# Antibody variants against a CoA-binding domain

How does an antibody grip a surface where acidic and basic side chains are interspersed with nonpolar groups and exposed backbone? Any polar group it covers must give up water, and any side chain it brings must fit the space available. That is the problem posed by this site, made of loops and parts of helices, on a CoA-binding domain-containing protein from Bacteroidota.

Target sequence: MKKTLVLGASENPTRVSYDAVRRLRAKGHEVLAVGLREANIFGVDIQKGQPQIEAVDTITLYLNPERQKEYYDYILGLQPKRIIFNPGTENFELLRMAKEKGIETEIACTLVMLSVGHY

Starting antibody Fv: VH: QVQLVQSGAEVKKPGSSVKVSCKASGYISPLAEINWVRQAPGQGLEYLGIIEISTGIPNYNEKFKGRVTITADKSTSTAYMELSSLRSEDTAVYYCARQELYYYGSDSGLDVWGQGTMVTVSS VL: DVVMTQSPLSLPVTLGQPASISCRSSQSLRDMDGVNDLYWFQQRPGQSPRRLIYQASNRASGVPDRFSGSGSGTDFTLKISRVEAEDVGVYYCMQDLTATPTFGQGTKLEIK

Modelled complex:
């Protein structure tokens, strides 16, 4: 059970982040979601902005490196145990900052990790 | 190459239902999604909804929620769209179209279309 | 719903000349992943739609290089550098940012 923030969440069912919320919930994880538009998917409210969240274990990223820049302080300030960089989100600048703060980093596909039991 | 083959044309009376099939031939990704779009004669395109064949989970355009039901049969790689309480305004060509799961930087959009199914609603 | 507005709605073009079709959205189509979720389709007479352009500017496989897409945010353009007889048909833009994709009204291209 890992409390997970999906950063870059979407209500569009063709997006990988939509399916990530579904699968994380199906596996019994507590899921929080932040995205561009407010919605409720699978019982999870997608919030805008940078809401306060307590005790986040994992942040899984679904936004490109340029978009990540406005979230650096937010991501690091949440002090997660782990940040997952999904395909297309790889960002060595943020990865270095996270490692300096003792945050575990993974370059991996969250959907694959969930399907093979390595989440 | 994936091809989408739809069921044949239908003539229906107002108040009845129609069920259109869309069979995928060739390899289809387990995460591929089938979308439904319609086009009234001489008019533009209108989106109805989507289904992931492997899970059977649909999502609908709210305009049609309550009248449209989208289902799938994974064993035959076939999606179905059923529209109930038909009106003359539902006369249109109904298309299915494939969407691959969207990853950043991936090829995306409605890349494969079925041939269309003409549905005529007349009294 | 995101409203997609195309202009012109009718586009007569002399064979061999360029053509340009505009598409405007009621809100920015730029997604969290940094791409514009804007697509162009061609529908030849009597045929199903065919995807031309994905994510505003990427040409789909098998589409001739005389077709190009550009724009960002709310303003997008499809250009045909030299119109050929086979280009006759209706062109649609589509947004796929929100849960329900929406289409422009269509632009009918004809050879005059």
């Amino acid at each position: 059970m890992k409390k997970t923030l999906v950063l870059g969440a979407s209500e569009n069912p063709t997006r990988v982040s939509y399916d990530a919320v579904r699968r994380l919930r199906a596996k019994g994880h507590e899921v929080l979601a932040v995205g561009l538009r407010e919605a409720n998917i699978f019982g999870v409210d997608i919030q805008k902005g940078q809401p306060q969240i307590e005790a986040v274990d994992t942040i899984t990223l679904y936004l490109n490196p340029e978009r990540q820049k406005e979230y650096y302080d937010y991501i690091l300030g949440l002090q997660p145990k782990r940040i997952i960089f999904n395909p297309g989100t790889e960002n060595f600048e943020l990865l270095r900052m996270a490692k300096e703060k003792g945050i575990e980093t993974e370059i991996a596909c969250t959907l694959v990790m969930l399907s093979v039991g390595h989440y | 190459q994936v091809q989408l083959v739809q069921s044949g044309a239908e003539v229906k009376k107002p108040g009845s239902s129609v069920k259109v099939s869309c069979k995928a031939s060739g390899y289809i990704s387990p995460l591929a999604e089938i979308n439904w779009v319609r086009q009234a004669p001489g008019q533009g395109l209108e989106y109805l909804g989507i289904i992931e064949i492997s899970t059977g989970i649909p999502n609908y355009n709210e305009k049609f929620k309550g009248r449209v039901t989208i289902t799938a049969d994974k064993s035959t790689s076939t999606a179905y769209m059923e529209l109930s309480s038909l009106r003359s305004e539902d006369t249109a060509v109904y298309y299915c179209a494939r969407q691959e799961l969207y990853y950043y930087g991936s090829d995306s959009g409605l890349d494969v279309w079925g041939q269309g199914t003409m549905v005529t609603v007349s009294s | 719903d995101v409203v997609m507005t195309q202009s012109p709605l009718s586009l007569p073009v002399t064979l061999g000349q360029p053509a340009s079709i505009s598409c405007r959205s009621s809100q920015s189509l730029r997604d969290m992943d940094g791409v514009n979720d804007l697509y162009w389709f061609q529908q030849r007479p009597g045929q199903s739609p065919r995807r031309l352009i994905y994510q505003a500017s990427n040409r789909a496989s098998g589409v001739p290089d005389r077709f190009s897409g550009s724009g960002s945010g709310t303003d997008f353009t499809l250009k045909i550098s030299r119109v050929e007889a086979e280009d006759v048909g209706v062109y649609y833009c589509m947004q796929d940012l929100t849960a329900t994709p929406t289409f422009g009204q269509g632009t009918k291209l004809e050879i005059k």

Every structure and binding outcome here comes from computation rather than measurement. Residues are numbered sequentially along each chain, not by an antibody scheme.

## Heavy-chain E33→F

Is heavy-chain E33→F, in CDR-H1, predicted to improve on the starting design?

Prediction: Yes, a large improvement. The glutamate rests against target T14, whereas phenylalanine covers both target P13 and T14. An aromatic face suits a proline ring and a threonine methyl, and it probably also avoids the cost of partly burying a charge.

Elsewhere, heavy-chain Q99 gains a hydrogen bond to target T14, and light-chain M32 adds contact with target G35 and a backbone hydrogen bond with target N64. Heavy-chain N59 loses its bond to target Y18. The change is carried forward.

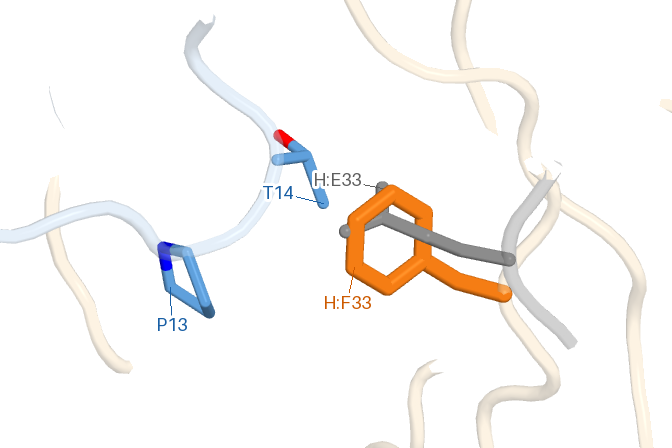
Heavy-chain E33→F beside target P13 and T14, with the old side chain gray, the new one orange and target residues blue. The close-ups each come from a single predicted structure, whose polar contacts are dashed; only those that persist from model to model count as bonds in the text.

## Light-chain G34→N

Is the predicted effect of light-chain G34→N, in CDR-L1, on affinity positive, negative or null?

Prediction: Essentially null. Glycine only grazes target N64, while asparagine lies against it and hydrogen-bonds to target R67. The new bond may simply repay the cost of taking the amide out of water. Glycine stays.

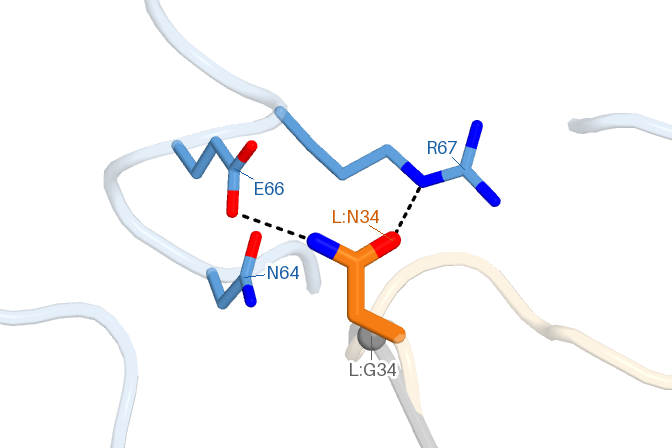
Light-chain G34→N with target N64, E66 and R67.

## Heavy-chain L101→I

Is heavy-chain L101→I, in CDR-H3, expected to weaken binding?

Prediction: Not weaker, just equivalent. Leucine contacts target T14, and isoleucine contacts target V16 instead. Moving the branch appears to trade one small nonpolar contact for another, and leucine is retained.

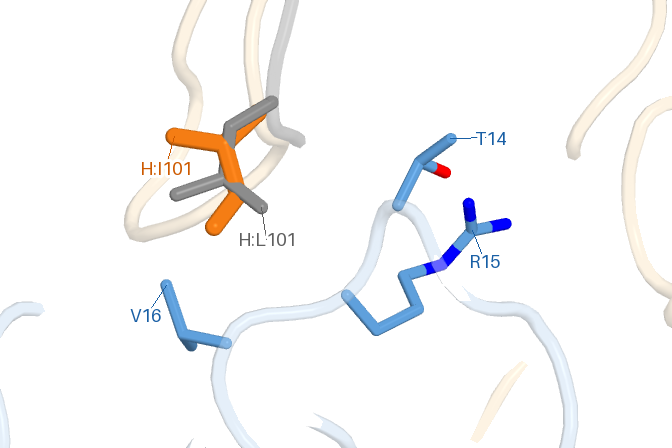
Heavy-chain L101→I with target T14, R15 and V16.

## Light-chain A99→Y

Is light-chain A99→Y, in CDR-L3, predicted to improve on the best design so far?

Prediction: No, a large step backward. Alanine sits against target E11, but the much larger tyrosine only skims target E11 and P13. Backbone hydrogen bonds from light-chain R30 to target R67 and from light-chain M32 to target N64 disappear, although that methionine gains one to target R67 and heavy-chain L101 reaches target V16. The ring probably fits poorly and shifts the neighboring loops. Alanine stays.

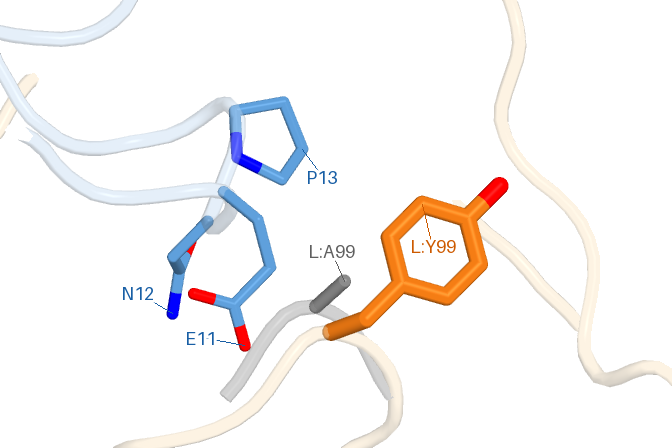
Light-chain A99→Y with target E11, N12 and P13.

## Heavy-chain T55→N

Does heavy-chain T55→N, in CDR-H2, have a positive, negative or null effect on computed affinity?

Prediction: Close to null. Both threonine and asparagine merely brush target R22, so neither polar group seems placed to contribute much. Threonine is kept.

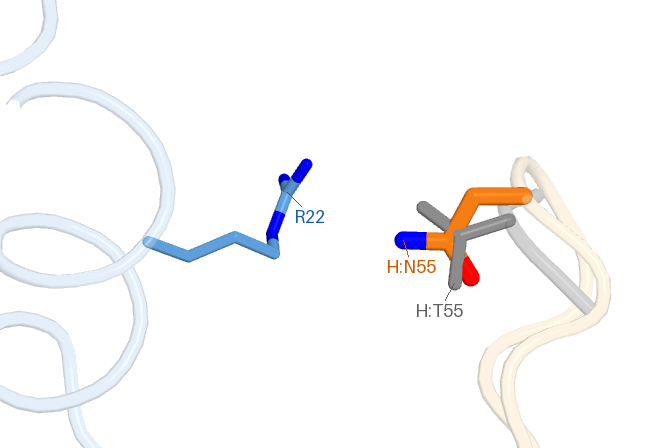
Heavy-chain T55→N with target R22.

## Light-chain D31→A

Does light-chain D31→A, in CDR-L1, make the modelled binding weaker?

Prediction: No, it is about the same. Alanine gives up the salt bridge to target R15 but keeps the backbone hydrogen bond to target R67. Heavy-chain L101 gains contact with target R15 and V16, and light-chain T98 with target R37. Either these compensate, or the salt bridge is worth little to begin with. Aspartate remains.

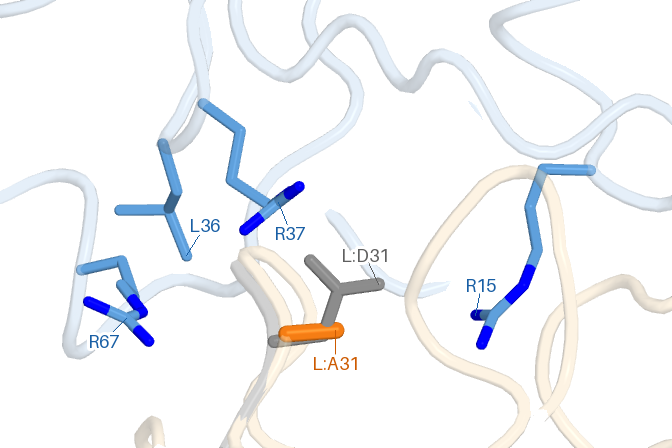
Light-chain D31→A with target R15, L36, R37 and R67.

## Light-chain D37→L

Is the light-chain D37→L mutant, in CDR-L1, predicted to surpass the best design so far?

Prediction: No, roughly equal. Aspartate forms a salt bridge with target R15, which leucine hardly reaches. Light-chain D31 also loses its bridge to that arginine, while light-chain D33 gains a hydrogen bond to the backbone of target N64 and heavy-chain I57 meets target R22. These two salt bridges therefore seem replaceable. The change is not adopted.

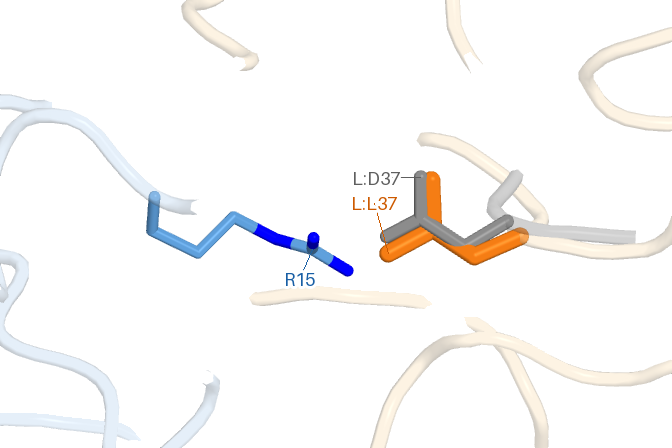
Light-chain D37→L with target R15.

## Light-chain D33→Q

Is the expected effect of light-chain D33→Q, in CDR-L1, on affinity positive, negative or null?

Prediction: Positive. Both residues hydrogen-bond to target N64 through their backbone. Elsewhere, light-chain T98 gains contact with target R37, and light-chain D31 loses its salt bridge to target R15. These contacts do not clearly explain the gain, though a neutral side chain may be easier to shield from water than a carboxylate. This mutant becomes the best design so far.

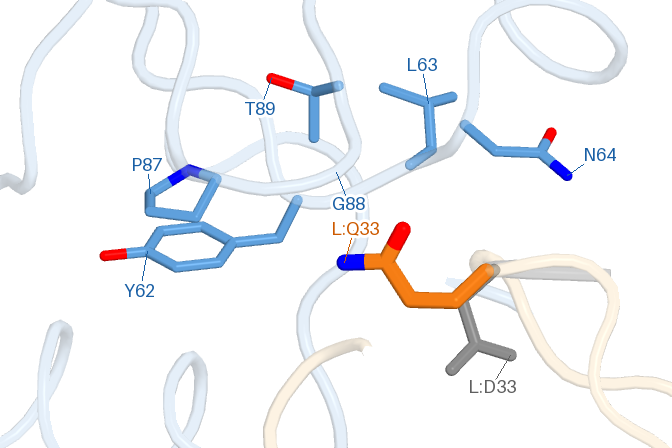
Light-chain D33→Q with target Y62, L63, N64, P87, G88 and T89.

## Heavy-chain F33→I

Is heavy-chain F33→I, in CDR-H1, predicted to give a weaker binder?

Prediction: Yes, a far weaker one. Isoleucine keeps the contact with target T14 but loses target P13. New hydrogen bonds from heavy-chain N59 to target Y18 and from the light-chain L97 backbone to target N12 do not make up the difference. Glutamate and isoleucine both miss the proline, which suggests that the reach and flat face of the ring matter beyond hydrophobicity alone. Phenylalanine stays.

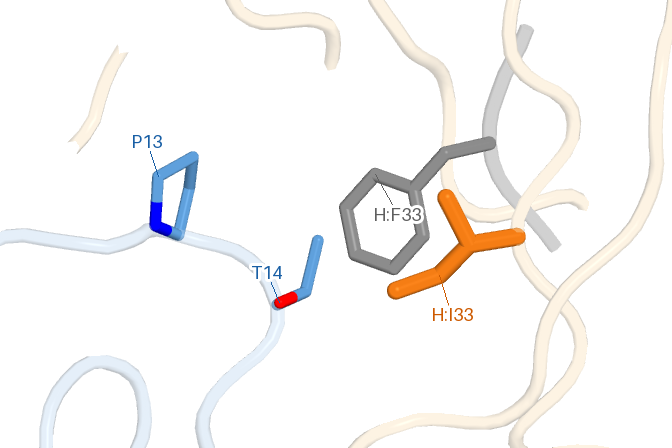
Heavy-chain F33→I with target P13 and T14.

## Light-chain A99→S

Is light-chain A99→S, in CDR-L3, a predicted improvement on the best design so far?

Prediction: No, the two are about level. Serine rests against target E11 just as alanine does. Set beside the tyrosine mutant, this suggests that size matters more here than polarity. Alanine is retained.

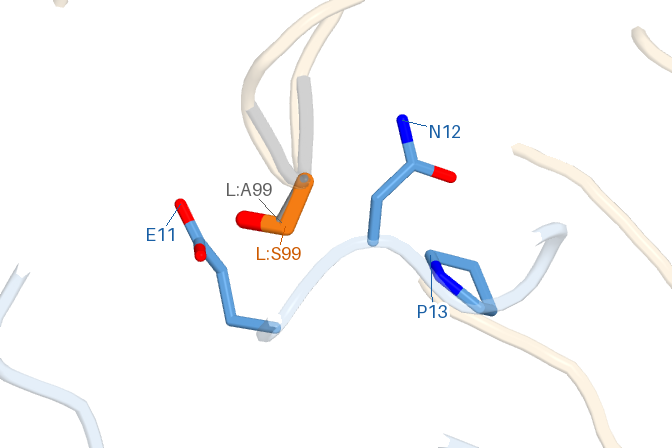
Light-chain A99→S with target E11, N12 and P13.

## Light-chain R30→K

Does light-chain R30→K, in CDR-L1, raise computed affinity, lower it or leave it alone?

Prediction: It leaves it much the same. Lysine keeps the backbone hydrogen bond to target R67 and no longer holds a positive charge close to that residue. The repulsion it relieves is presumably mild, perhaps screened by water. Arginine stays.

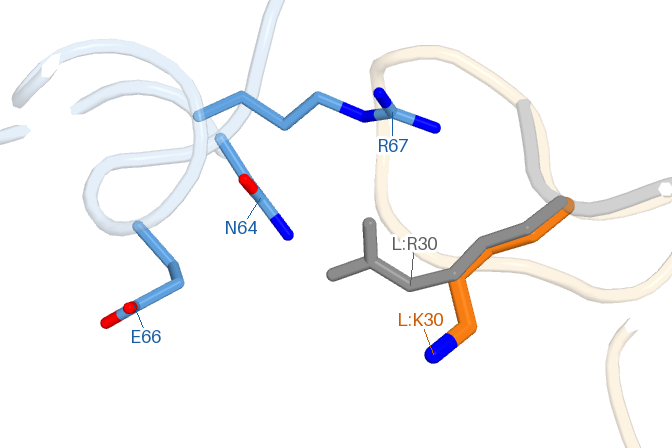
Light-chain R30→K with target N64, E66 and R67.

## Heavy-chain T55→S

Is binding expected to weaken with heavy-chain T55→S, in CDR-H2?

Prediction: Not weaker, just comparable. Threonine has a glancing contact with target R22, and serine, a methyl group smaller, has no lasting contact at all. As with asparagine, the position looks peripheral. Threonine remains.

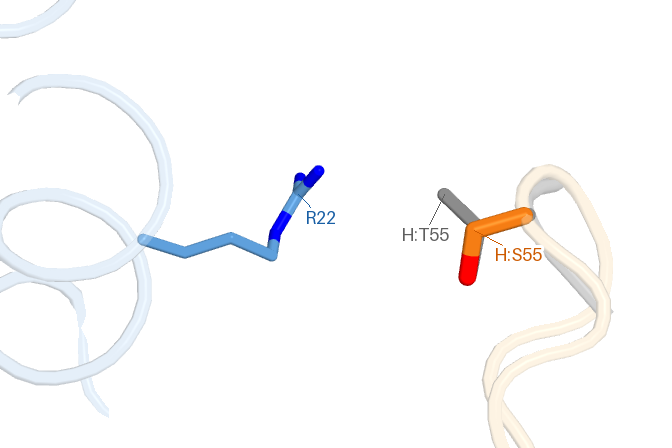
Heavy-chain T55→S with target R22.

## Heavy-chain Y103→F

Is heavy-chain Y103→F, in CDR-H3, predicted to bind better than the best design so far?

Prediction: No, about equally well. Either ring only grazes target V16, and the tyrosine hydroxyl has no evident partner on the target to lose. Tyrosine is kept.

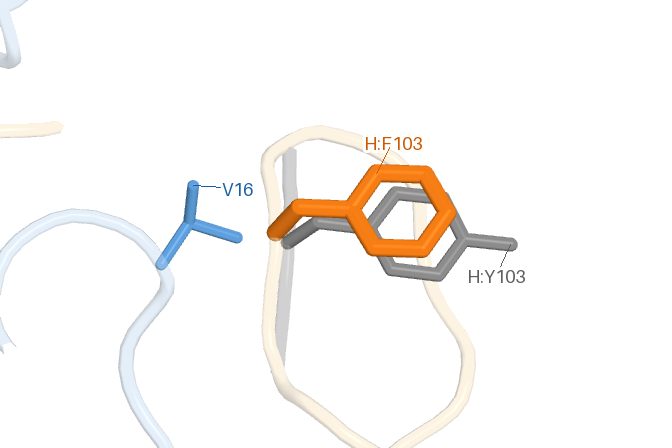
Heavy-chain Y103→F with target V16.

## Light-chain Q33→L

Is the modelled effect of light-chain Q33→L, in CDR-L1, on affinity positive, negative or null?

Prediction: Roughly null. Leucine preserves the backbone hydrogen bond to target N64 and adds contact with target L63, while heavy-chain N59 bonds to target Y18. Since leucine matches glutamine and glutamine beats aspartate, shedding the charge may count for more than adding nonpolar contact. Glutamine stays.

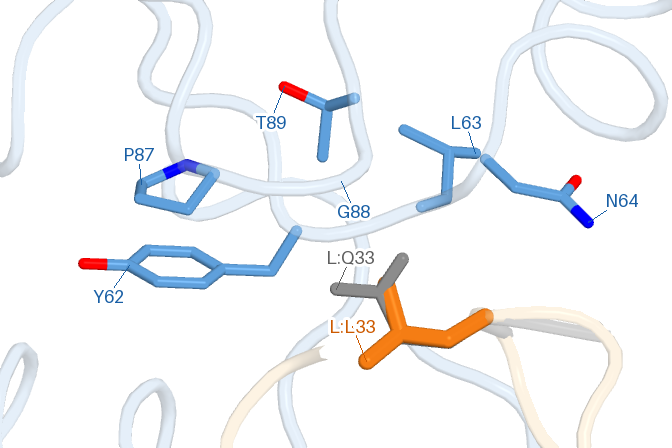
Light-chain Q33→L with target Y62, L63, N64, P87, G88 and T89.

## Light-chain D37→W

Does light-chain D37→W, in CDR-L1, weaken predicted binding?

Prediction: Not weaker; stronger, in fact. The salt bridge to target R15 gives way to tryptophan lying against that arginine. A broad indole can cover an arginine side chain and may offer a cation–π interaction, which would explain why leucine, scarcely in contact, brings no gain.

Heavy-chain L101 also meets target R15, light-chain M32 reaches target Y71, and heavy-chain N59 hydrogen-bonds to target Y18. Light-chain R30 and D31 lose their backbone bonds to target R67. The change is carried forward.

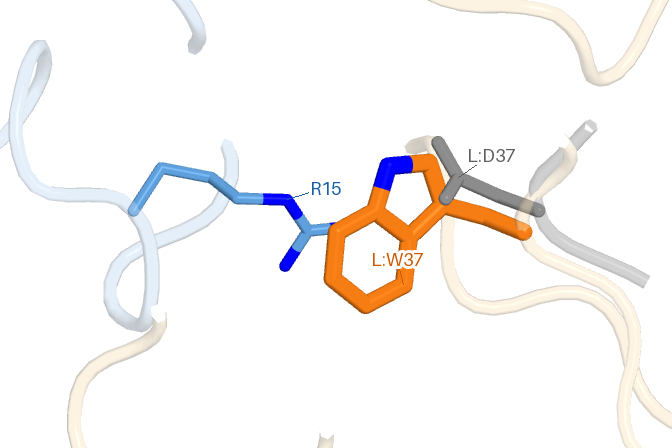
Light-chain D37→W with target R15.

## Heavy-chain E100→I

Is heavy-chain E100→I, in CDR-H3, predicted to improve on the best design so far?

Prediction: No, roughly equal. Glutamate and isoleucine each make only marginal contact with target T14. Removing a charge probably achieves little when the side chain is so little engaged. Glutamate remains.

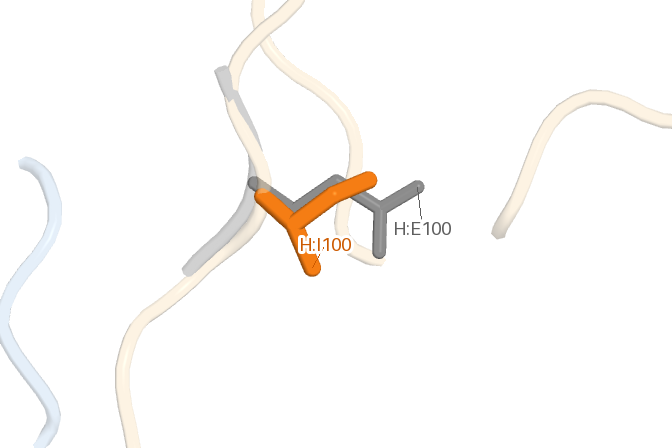
Heavy-chain E100→I, with no target residue near enough to be drawn.

## What this target wants from a binder

The best design overall combines heavy-chain E33→F with light-chain D33→Q and D37→W. It is predicted to bind far better than the start, and its interface is modelled with confidence.

Final sequence: VH: QVQLVQSGAEVKKPGSSVKVSCKASGYISPLAFINWVRQAPGQGLEYLGIIEISTGIPNYNEKFKGRVTITADKSTSTAYMELSSLRSEDTAVYYCARQELYYYGSDSGLDVWGQGTMVTVSS VL: DVVMTQSPLSLPVTLGQPASISCRSSQSLRDMQGVNWLYWFQQRPGQSPRRLIYQASNRASGVPDRFSGSGSGTDFTLKISRVEAEDVGVYYCMQDLTATPTFGQGTKLEIK

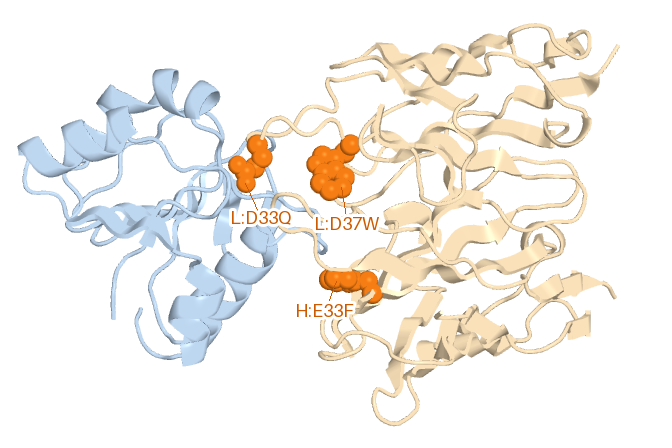
The final complex, with the target pale blue, the binder pale orange and side chains that differ from the start as orange spheres.

The predictions favor aromatic side chains against the target stretch from P13 to R15: phenylalanine at heavy-chain 33 over the proline and threonine, and tryptophan at light-chain 37 against the arginine. The aliphatic alternatives tried do not reproduce these gains. They also favor a neutral residue at light-chain 33, where glutamine contacts target Y62 in the final model, and a small one, alanine or serine, at light-chain 99.

Several unchanged residues support the modelled interface, though no mutant tests them. Heavy-chain Y102 pairs its backbone with those of target T14 and V16. Light-chain D96 hydrogen-bonds to target N12 and forms a salt bridge with target R15, and light-chain M32 nestles among target G8, G35, L36, L63 and Y71.

The predictions argue against losing the ring at heavy-chain 33 or placing a bulky one at light-chain 99. They give little reward for adjusting marginal contacts at heavy-chain 55, 100 and 103, and they suggest that an extra hydrogen bond or salt bridge is not, by itself, a reason to expect tighter binding.